The target is VapC, a bacterial ribonuclease. The site considered here is a helical surface on which small and aliphatic side chains lie between charged ones.

Target sequence: MRRVFLDTNVLLCAALQPDPRSDAARALLARGGVISVQVLNEFTAVARRKLRRPWPEVGRALAAIRTLCPAPQPLTLAVHDAALGLAETLGYTIDDALILASALEAGCDTLLSQDLQDGQMIEGRLTIRNPFAAP

The starting binder is a helical miniprotein of 87 residues: GIEEILEEIRSEAEELIRQYEEAIERDDLERAGEVAKKAAKLIKRFEKVLAKLRANPKYGKFIFPVLMYLPHLRDILAEYRRRAREQ

The two are predicted to dock like this:
Amino acid sequence: MRRVFLDTNVLLCAALQPDPRSDAARALLARGGVISVQVLNEFTAVARRKLRRPWPEVGRALAAIRTLCPAPQPLTLAVHDAALGLAETLGYTIDDALILASALEAGCDTLLSQDLQDGQMIEGRLTIRNPFAAP
Amino acid sequence: GIEEILEEIRSEAEELIRQYEEAIERDDLERAGEVAKKAAKLIKRFEKVLAKLRANPKYGKFIFPVLMYLPHLRDILAEYRRRAREQ
Repeated sequence: MRRVFLDTNVLLCAALQPDPRSDAARALLARGGVISVQVLNEFTAVARRKLRRPWPEVGRALAAIRTLCPAPQPLTLAVHDAALGLAETLGYTIDDALILASALEAGCDTLLSQDLQDGQMIEGRLTIRNPFAAP
Repeated sequence: GIEEILEEIRSEAEELIRQYEEAIERDDLERAGEVAKKAAKLIKRFEKVLAKLRANPKYGKFIFPVLMYLPHLRDILAEYRRRAREQ
């Protein structure tokens, strides 16, 4: 069983942004994967504040995402505490550290992200991959 | 083929959304009900197709753009039912 975590930017590429990578992002999202409440919150914030999408559109996009990626990982105190450690130790922002911590808690071996360092290994068990990197 | 089926679903969804909006603008609840019934049928058709399409990675990139219409169609059904109860 493969456990791949999808970062917020992959979902934004698939759902709301006209982007040359949208087809690839949509294919990844359709395969499904693990997401977290932090990812949904960040998606919502970007969709509303940066992309200025109306609430009904954001709600519908979130519903479609959750159809493909059911049972988002909850944002717990344990995840928060782990994220603080990652942020301090590795220099990530708290928002990025929450994504990493959620992926680790879910037992994912891969985190798909456009923005994080491609090829980085976290705690010896989670590899960050940029799914849009050219072959 | 499957791409044609998805395009038919997308096109019908867009038409139904537009027809519903026009019916509501005109306060034509009878017409809104006709459109809502068609939306309910389209939802069921898409749900059956979706399960088959996810099993085949060849079609993955085509799913999400069409899937976004499903929550919109469900919103239409919910709004129509609320308005009908107010009658």

All structures and effects on binding described here come from computation, and none has been measured. The binder initially lays its third helix across the site, with Phe64 among the target's hydrophobic residues and Asp75 in a salt bridge with target Arg60. Substitutions are always in the binder, and each variant is compared with the template, the best design up to that point.

The first variant has tryptophan in place of Phe64, which touches target Ala14, Ala15, Leu29, Ala64, Ile65 and Leu68, and isoleucine in place of Leu67, which touches target Ala64, Thr67 and Leu68. The pair is predicted to strengthen binding and is carried forward. Trp64 keeps most of the hydrophobic contacts, exchanging target Ala14 for Arg26, while Ile67 loses target Ala64. The larger ring may fill the hollow better, although the two effects are not separated.

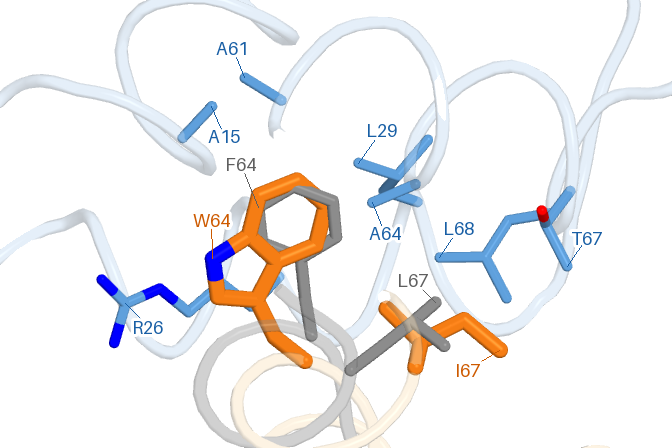
Trp64 and Ile67 near target Ala15, Leu29 and Leu68, with old side chains gray, new ones orange and target residues blue. Only one of the repeated predictions is pictured each time, with dashes for its possible hydrogen bonds; the discussion ignores those that don't recur across predictions.

Arg54, on the second helix, hydrogen-bonds to the backbone of target Ala30 and Leu68, while Arg74 only grazes target Thr67. Glutamate in place of Arg54, with alanine in place of Arg74, is predicted to be very harmful. No reliable binding mode emerges, perhaps because glutamate cannot donate hydrogen bonds to backbone carbonyls as arginine does.

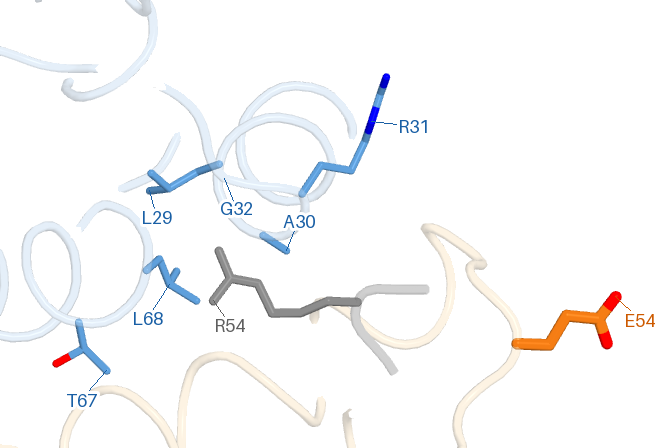
Glutamate at position 54, laid onto the template's pose, near target Ala30, Thr67 and Leu68.

Methionine in place of Ile63, which rests against target Ala30, is the next variant's only substitution. It is predicted to weaken binding greatly, and the binder cannot be placed with confidence. Since methionine is also hydrophobic, isoleucine's branched shape may matter, but its modest contact hardly explains so large an effect.

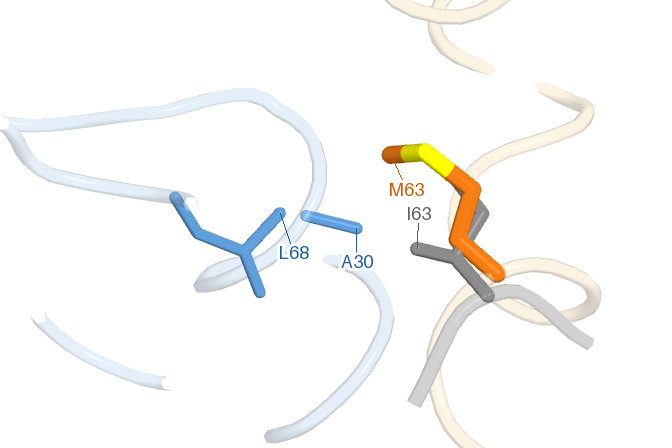
Methionine at position 63 beside target Ala30 and Leu68.

Another variant combines isoleucine in place of Lys61, which touches target Asp23, with arginine in place of Ile63, the neighbour of target Ala30. It is predicted to be very harmful, leaving the pose uncertain. Removing a positive charge near an aspartate and adding one against a nonpolar patch could each contribute.

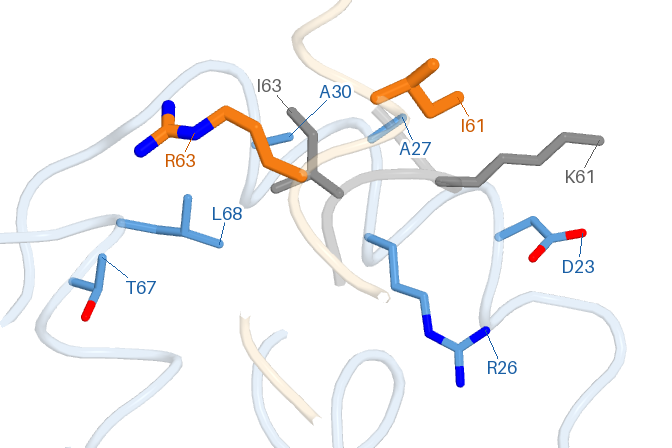
Ile61 and Arg63 near target Asp23, Ala30 and Leu68.

Tryptophan in place of Ile63, again at target Ala30, is then paired with alanine in place of Pro71, which touches target Ala63. Together they are predicted to weaken binding. Trp63 reaches target Ala30 and Leu68, and Ala71 meets target Arg60, but the binder's Arg54 and Lys61 lose their hold on target Ala30 and Asp23. The bulky ring may shift the binder.

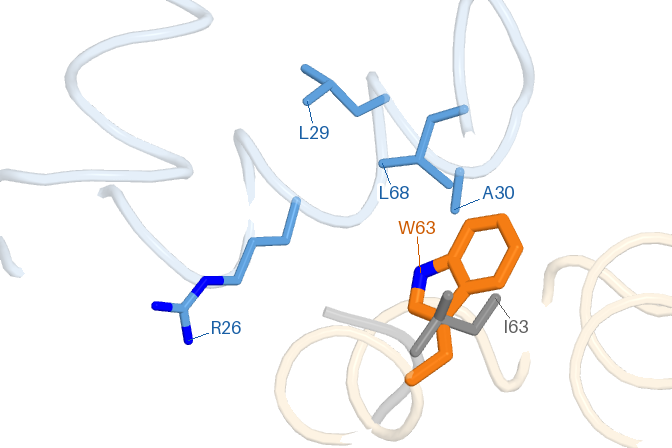
Tryptophan at position 63 near target Leu29, Ala30 and Leu68.

The following variant has arginine in place of Lys48, which makes no lasting target contact, and phenylalanine in place of Trp64, which occupies the hydrophobic hollow. This is predicted to be harmful. Phe64 lacks tryptophan's contacts with target Ile65 and Leu68, and Arg48 stays clear of the target, so the smaller ring is the likelier cause.

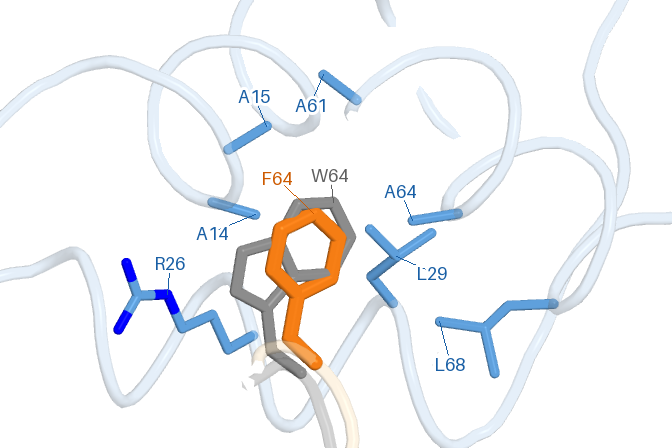
Phenylalanine at position 64 among target Ala15, Leu29 and Leu68.

Glutamate in place of Ile63 changes the side chain against target Ala30 and nothing else. Binding is predicted to weaken sharply, with no dependable pose. A carboxylate here would probably shed water without finding a polar partner.

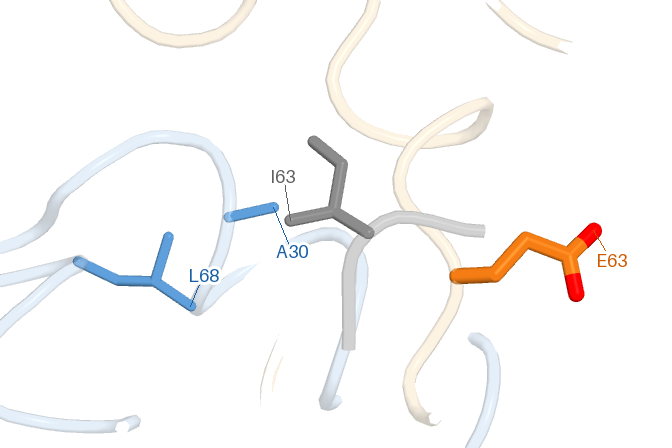
Glutamate at position 63 beside target Ala30 and Leu68.

Glutamate in place of Pro71, whose contact is target Ala63, is also tried alone. It is predicted to strengthen binding greatly, and this variant becomes the template. Glu71 lies against target Arg60 as well as Ala63. The binder's His72 also reaches that arginine, and its Trp64 and Met68 gain target Ala61, while Arg54 gives up its backbone hydrogen bonds. A negative charge near the arginine and the removal of a helix-distorting proline are both plausible reasons.

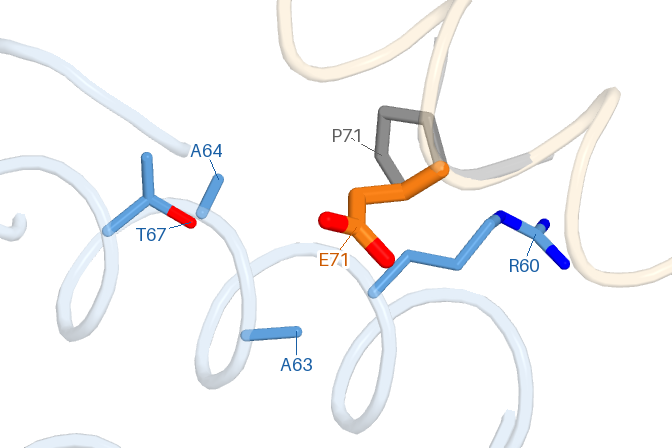
Glutamate at position 71 near target Arg60 and Ala63, with the old binder laid onto the new pose.

In this template Lys61 forms a salt bridge with target Asp23, and His72 touches target Arg60. Arginine in place of Lys61, with tyrosine in place of His72, is predicted to be harmful. Both new residues touch the same partners, but the salt bridge disappears, suggesting that its geometry matters as well as charge.

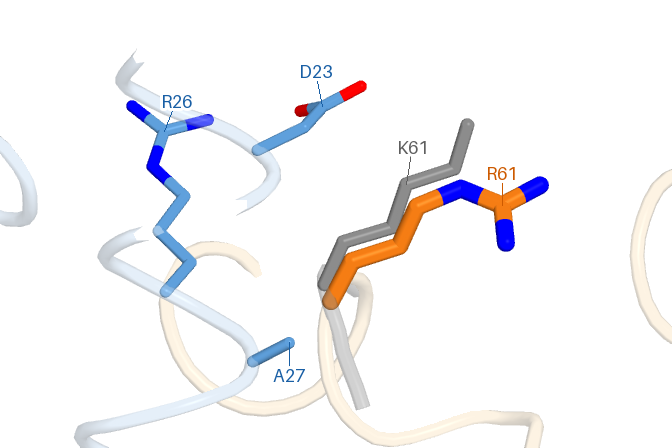
Arginine at position 61 near target Asp23, Arg26 and Ala27.

Ile63 now contacts target Ala30 and Leu68, and Ile67 contacts target Ala64 and Leu68. With valine in place of Ile63 and arginine in place of Ile67, binding is predicted to weaken severely. No convincing complex forms, possibly because one substitution shortens a packing side chain and the other brings charge onto the same nonpolar patch.

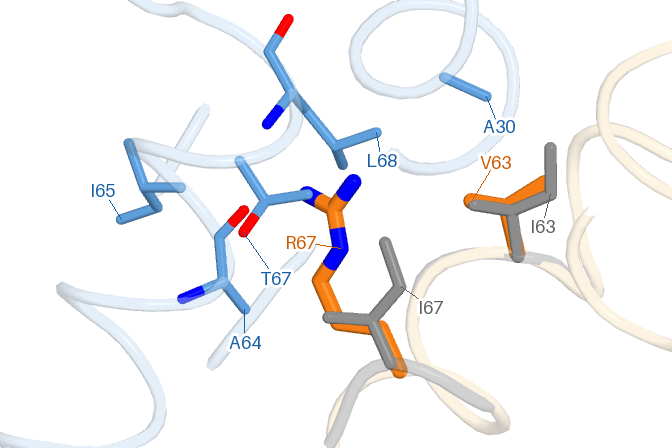
Val63 and Arg67, laid onto the template's pose, near target Ala30, Ala64 and Leu68.

Glu71 touches target Arg60 and Ala63, and Asp75 forms a salt bridge with that arginine. A variant with arginine in place of Glu71 and asparagine in place of Asp75 is predicted to be very harmful. The model settles on no trustworthy pose, consistent with removing two negative charges and setting a positive one beside target Arg60.

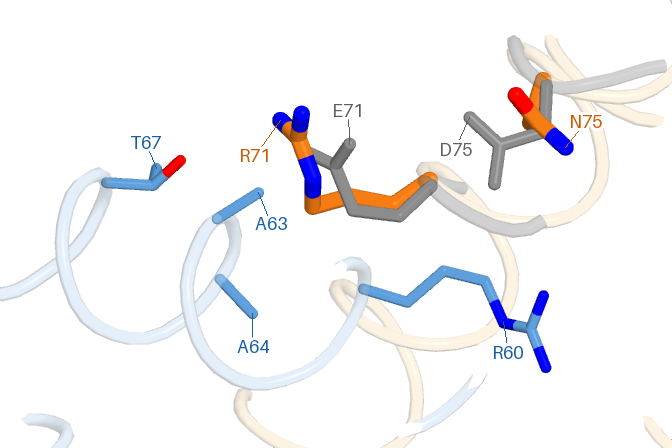
Arg71 and Asn75 near target Arg60, Ala63 and Thr67.

Next come tyrosine in place of Lys61, the partner of target Asp23, and leucine in place of Glu71, beside target Arg60 and Ala63. The combination is predicted to weaken binding. Tyr61 adds a contact with target Ala27 and Leu71 one with target Ala64, but the salt bridge to Asp23 is gone. Extra packing apparently does not repay the loss of complementary charges.

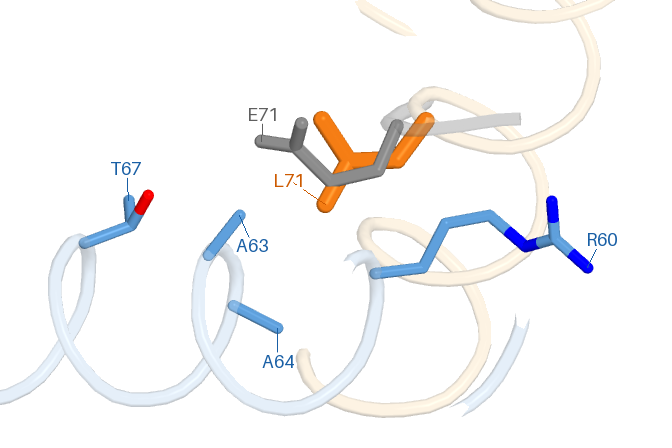
Leucine at position 71 near target Arg60, Ala63 and Ala64.

Gly60 lies at the fringe of target Arg26, Ala27 and Ala30, next to the salt-bridged Lys61. Glutamine in place of Gly60, with asparagine in place of Lys61, is predicted to be harmful. Gln60 meets target Ala27, Ala30 and Arg31, but Asn61 only brushes target Asp23 and Ala27. The lost ion pair is again a plausible cause.

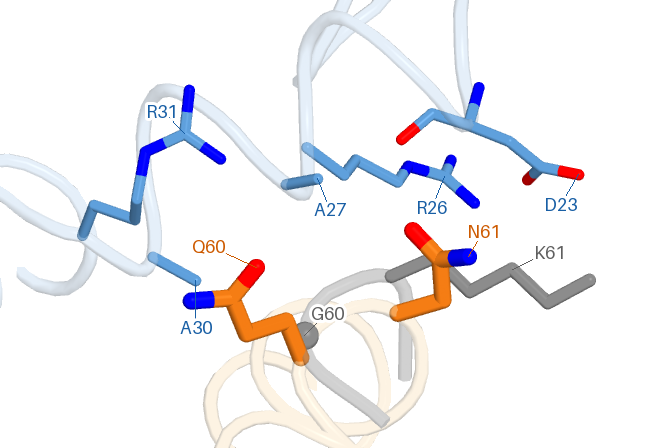
Gln60 and Asn61 near target Asp23, Ala27, Ala30 and Arg31.

Leucine in place of Ile67, which touches target Ala64 and Leu68, is combined with glutamine in place of Met68, which touches target Arg60 and Ala61. The pair is predicted to be harmless but brings no gain, so the template stands. Leu67 keeps both contacts, whereas Gln68 makes only glancing ones. Either both substitutions matter little or their effects cancel.

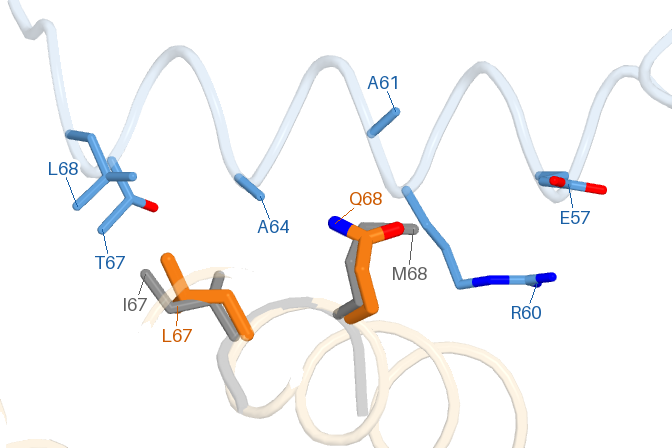
Leu67 and Gln68 near target Arg60, Ala61, Ala64 and Leu68.

Arg54 by now only skims target Thr67 and Leu68, while Met68 lies on target Arg60 and Ala61. Histidine in place of Arg54, with phenylalanine in place of Met68, is predicted to weaken binding. His54 has no lasting contact and Phe68 keeps methionine's partners, so the contacts offer little explanation.

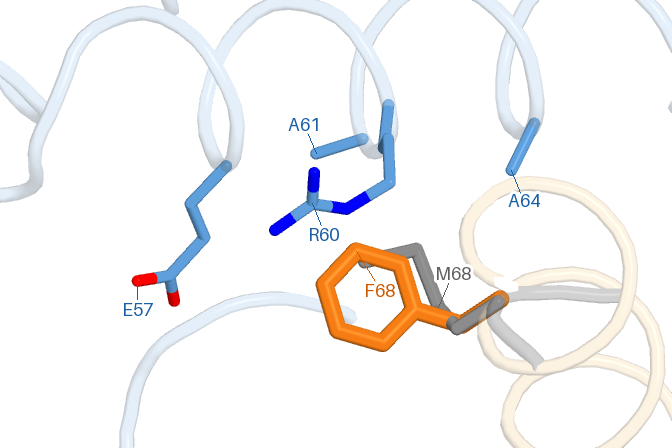
Phenylalanine at position 68 near target Glu57, Arg60 and Ala61.

A further variant puts tryptophan in place of Ile67, against target Ala64 and Leu68, and glutamine in place of His72, against target Arg60. It is predicted to be very harmful and yields no secure pose. The indole may be too large for this shallow patch, though the loss of histidine could also contribute.

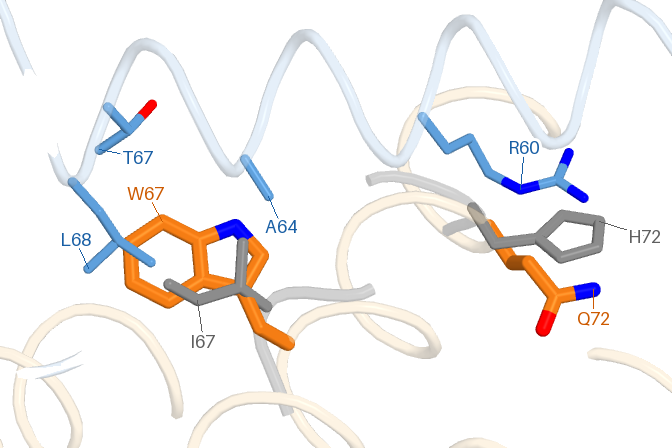
Trp67 and Gln72 near target Arg60, Ala64 and Leu68.

Trp64 sits among target Ala15, Arg26, Leu29, Ala61, Ala64 and Ile65, and Asp75 pairs with target Arg60. Arginine in place of Trp64, with alanine in place of Asp75, is predicted to weaken binding drastically. The placement becomes unreliable, as might follow from putting a charge in the hydrophobic hollow while deleting a salt bridge.

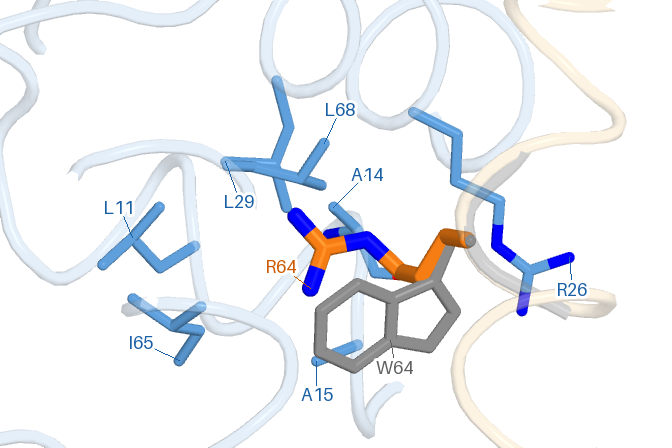
Arginine at position 64, laid onto the template's pose, near target Ala15, Leu29 and Ile65.

Leucine in place of Ile67, at target Ala64 and Leu68, is then tried with lysine in place of Arg74, which has no persistent target contact. This pairing is predicted to be helpful and becomes the template. Leu67 adds target Thr67 to its contacts, while Lys74 stays out of the interface. Leucine may fit better, with glutamine at position 68 having masked the benefit earlier, but an indirect effect of lysine cannot be excluded.

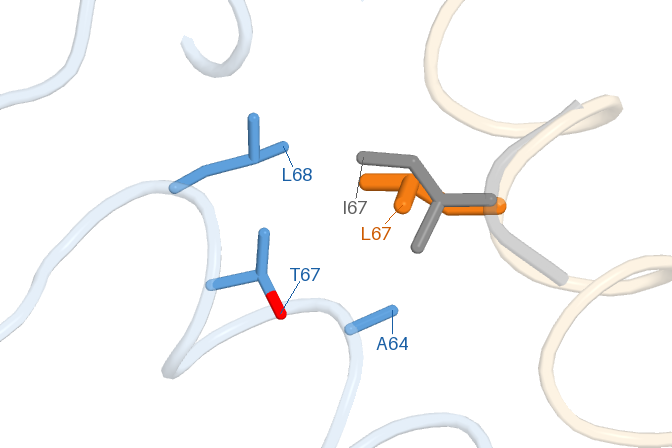
Leucine at position 67 against target Ala64, Thr67 and Leu68.

Neither Ile2 nor Lys37 is in steady contact with the target. Leucine in place of Ile2, with arginine in place of Lys37, is predicted to leave binding essentially unchanged, and the template is retained. Both new residues are conservative replacements and remain away from the interface.

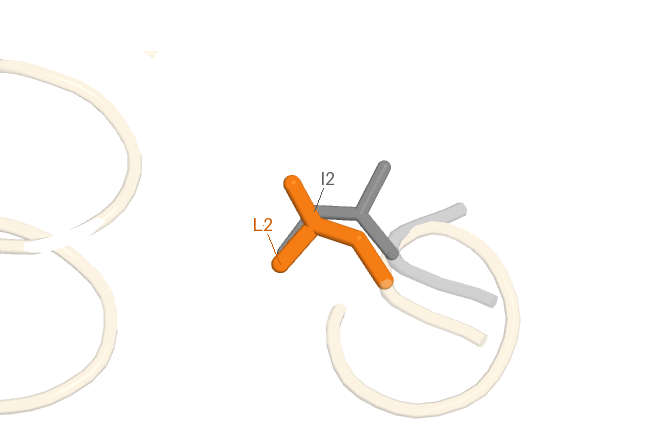
Leucine at position 2, with no target residue close enough to be drawn.

The best design therefore differs from the start by Trp64, Glu71 and Lys74, position 67 having returned to leucine. It is predicted to bind far more strongly, through a confidently modelled interface in which Trp64 also hydrogen-bonds to the backbone of target Ala15.

Final sequence: GIEEILEEIRSEAEELIRQYEEAIERDDLERAGEVAKKAAKLIKRFEKVLAKLRANPKYGKFIWPVLMYLEHLKDILAEYRRRAREQ

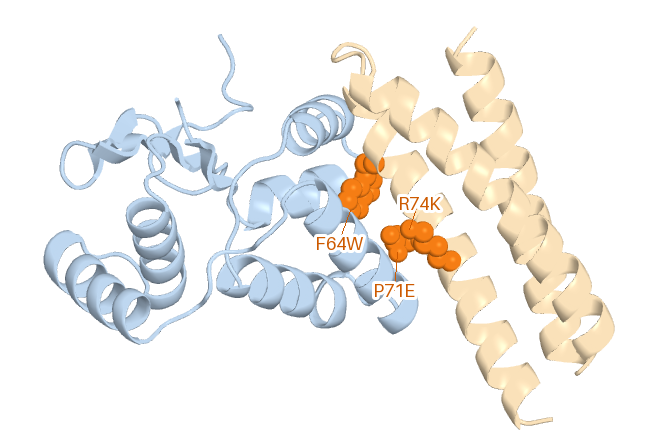
The final complex, with the target pale blue, the binder pale orange and side chains that differ from the start as orange spheres.

For this target, the predictions favor a helix with a hydrophobic centre and complementary charges at either end. On the binder, tryptophan at position 64 fills the hollow around target Ala15, Leu29 and Ile65, while isoleucine at 63 and a medium aliphatic residue at 67, probably best leucine, flank target Leu68. Lysine at 61 pairs with target Asp23, and glutamate at 71 and aspartate at 75 face target Arg60, supported by Met68 and His72. The predictions disfavor charge at 63, 64 or 67, a bulky ring at 67, loss of the acids near target Arg60, and every replacement tried for Ile63 or Lys61. Of these preferences, only those for Ile63 and Glu71 rest on single substitutions, and the others are inferred from pairs.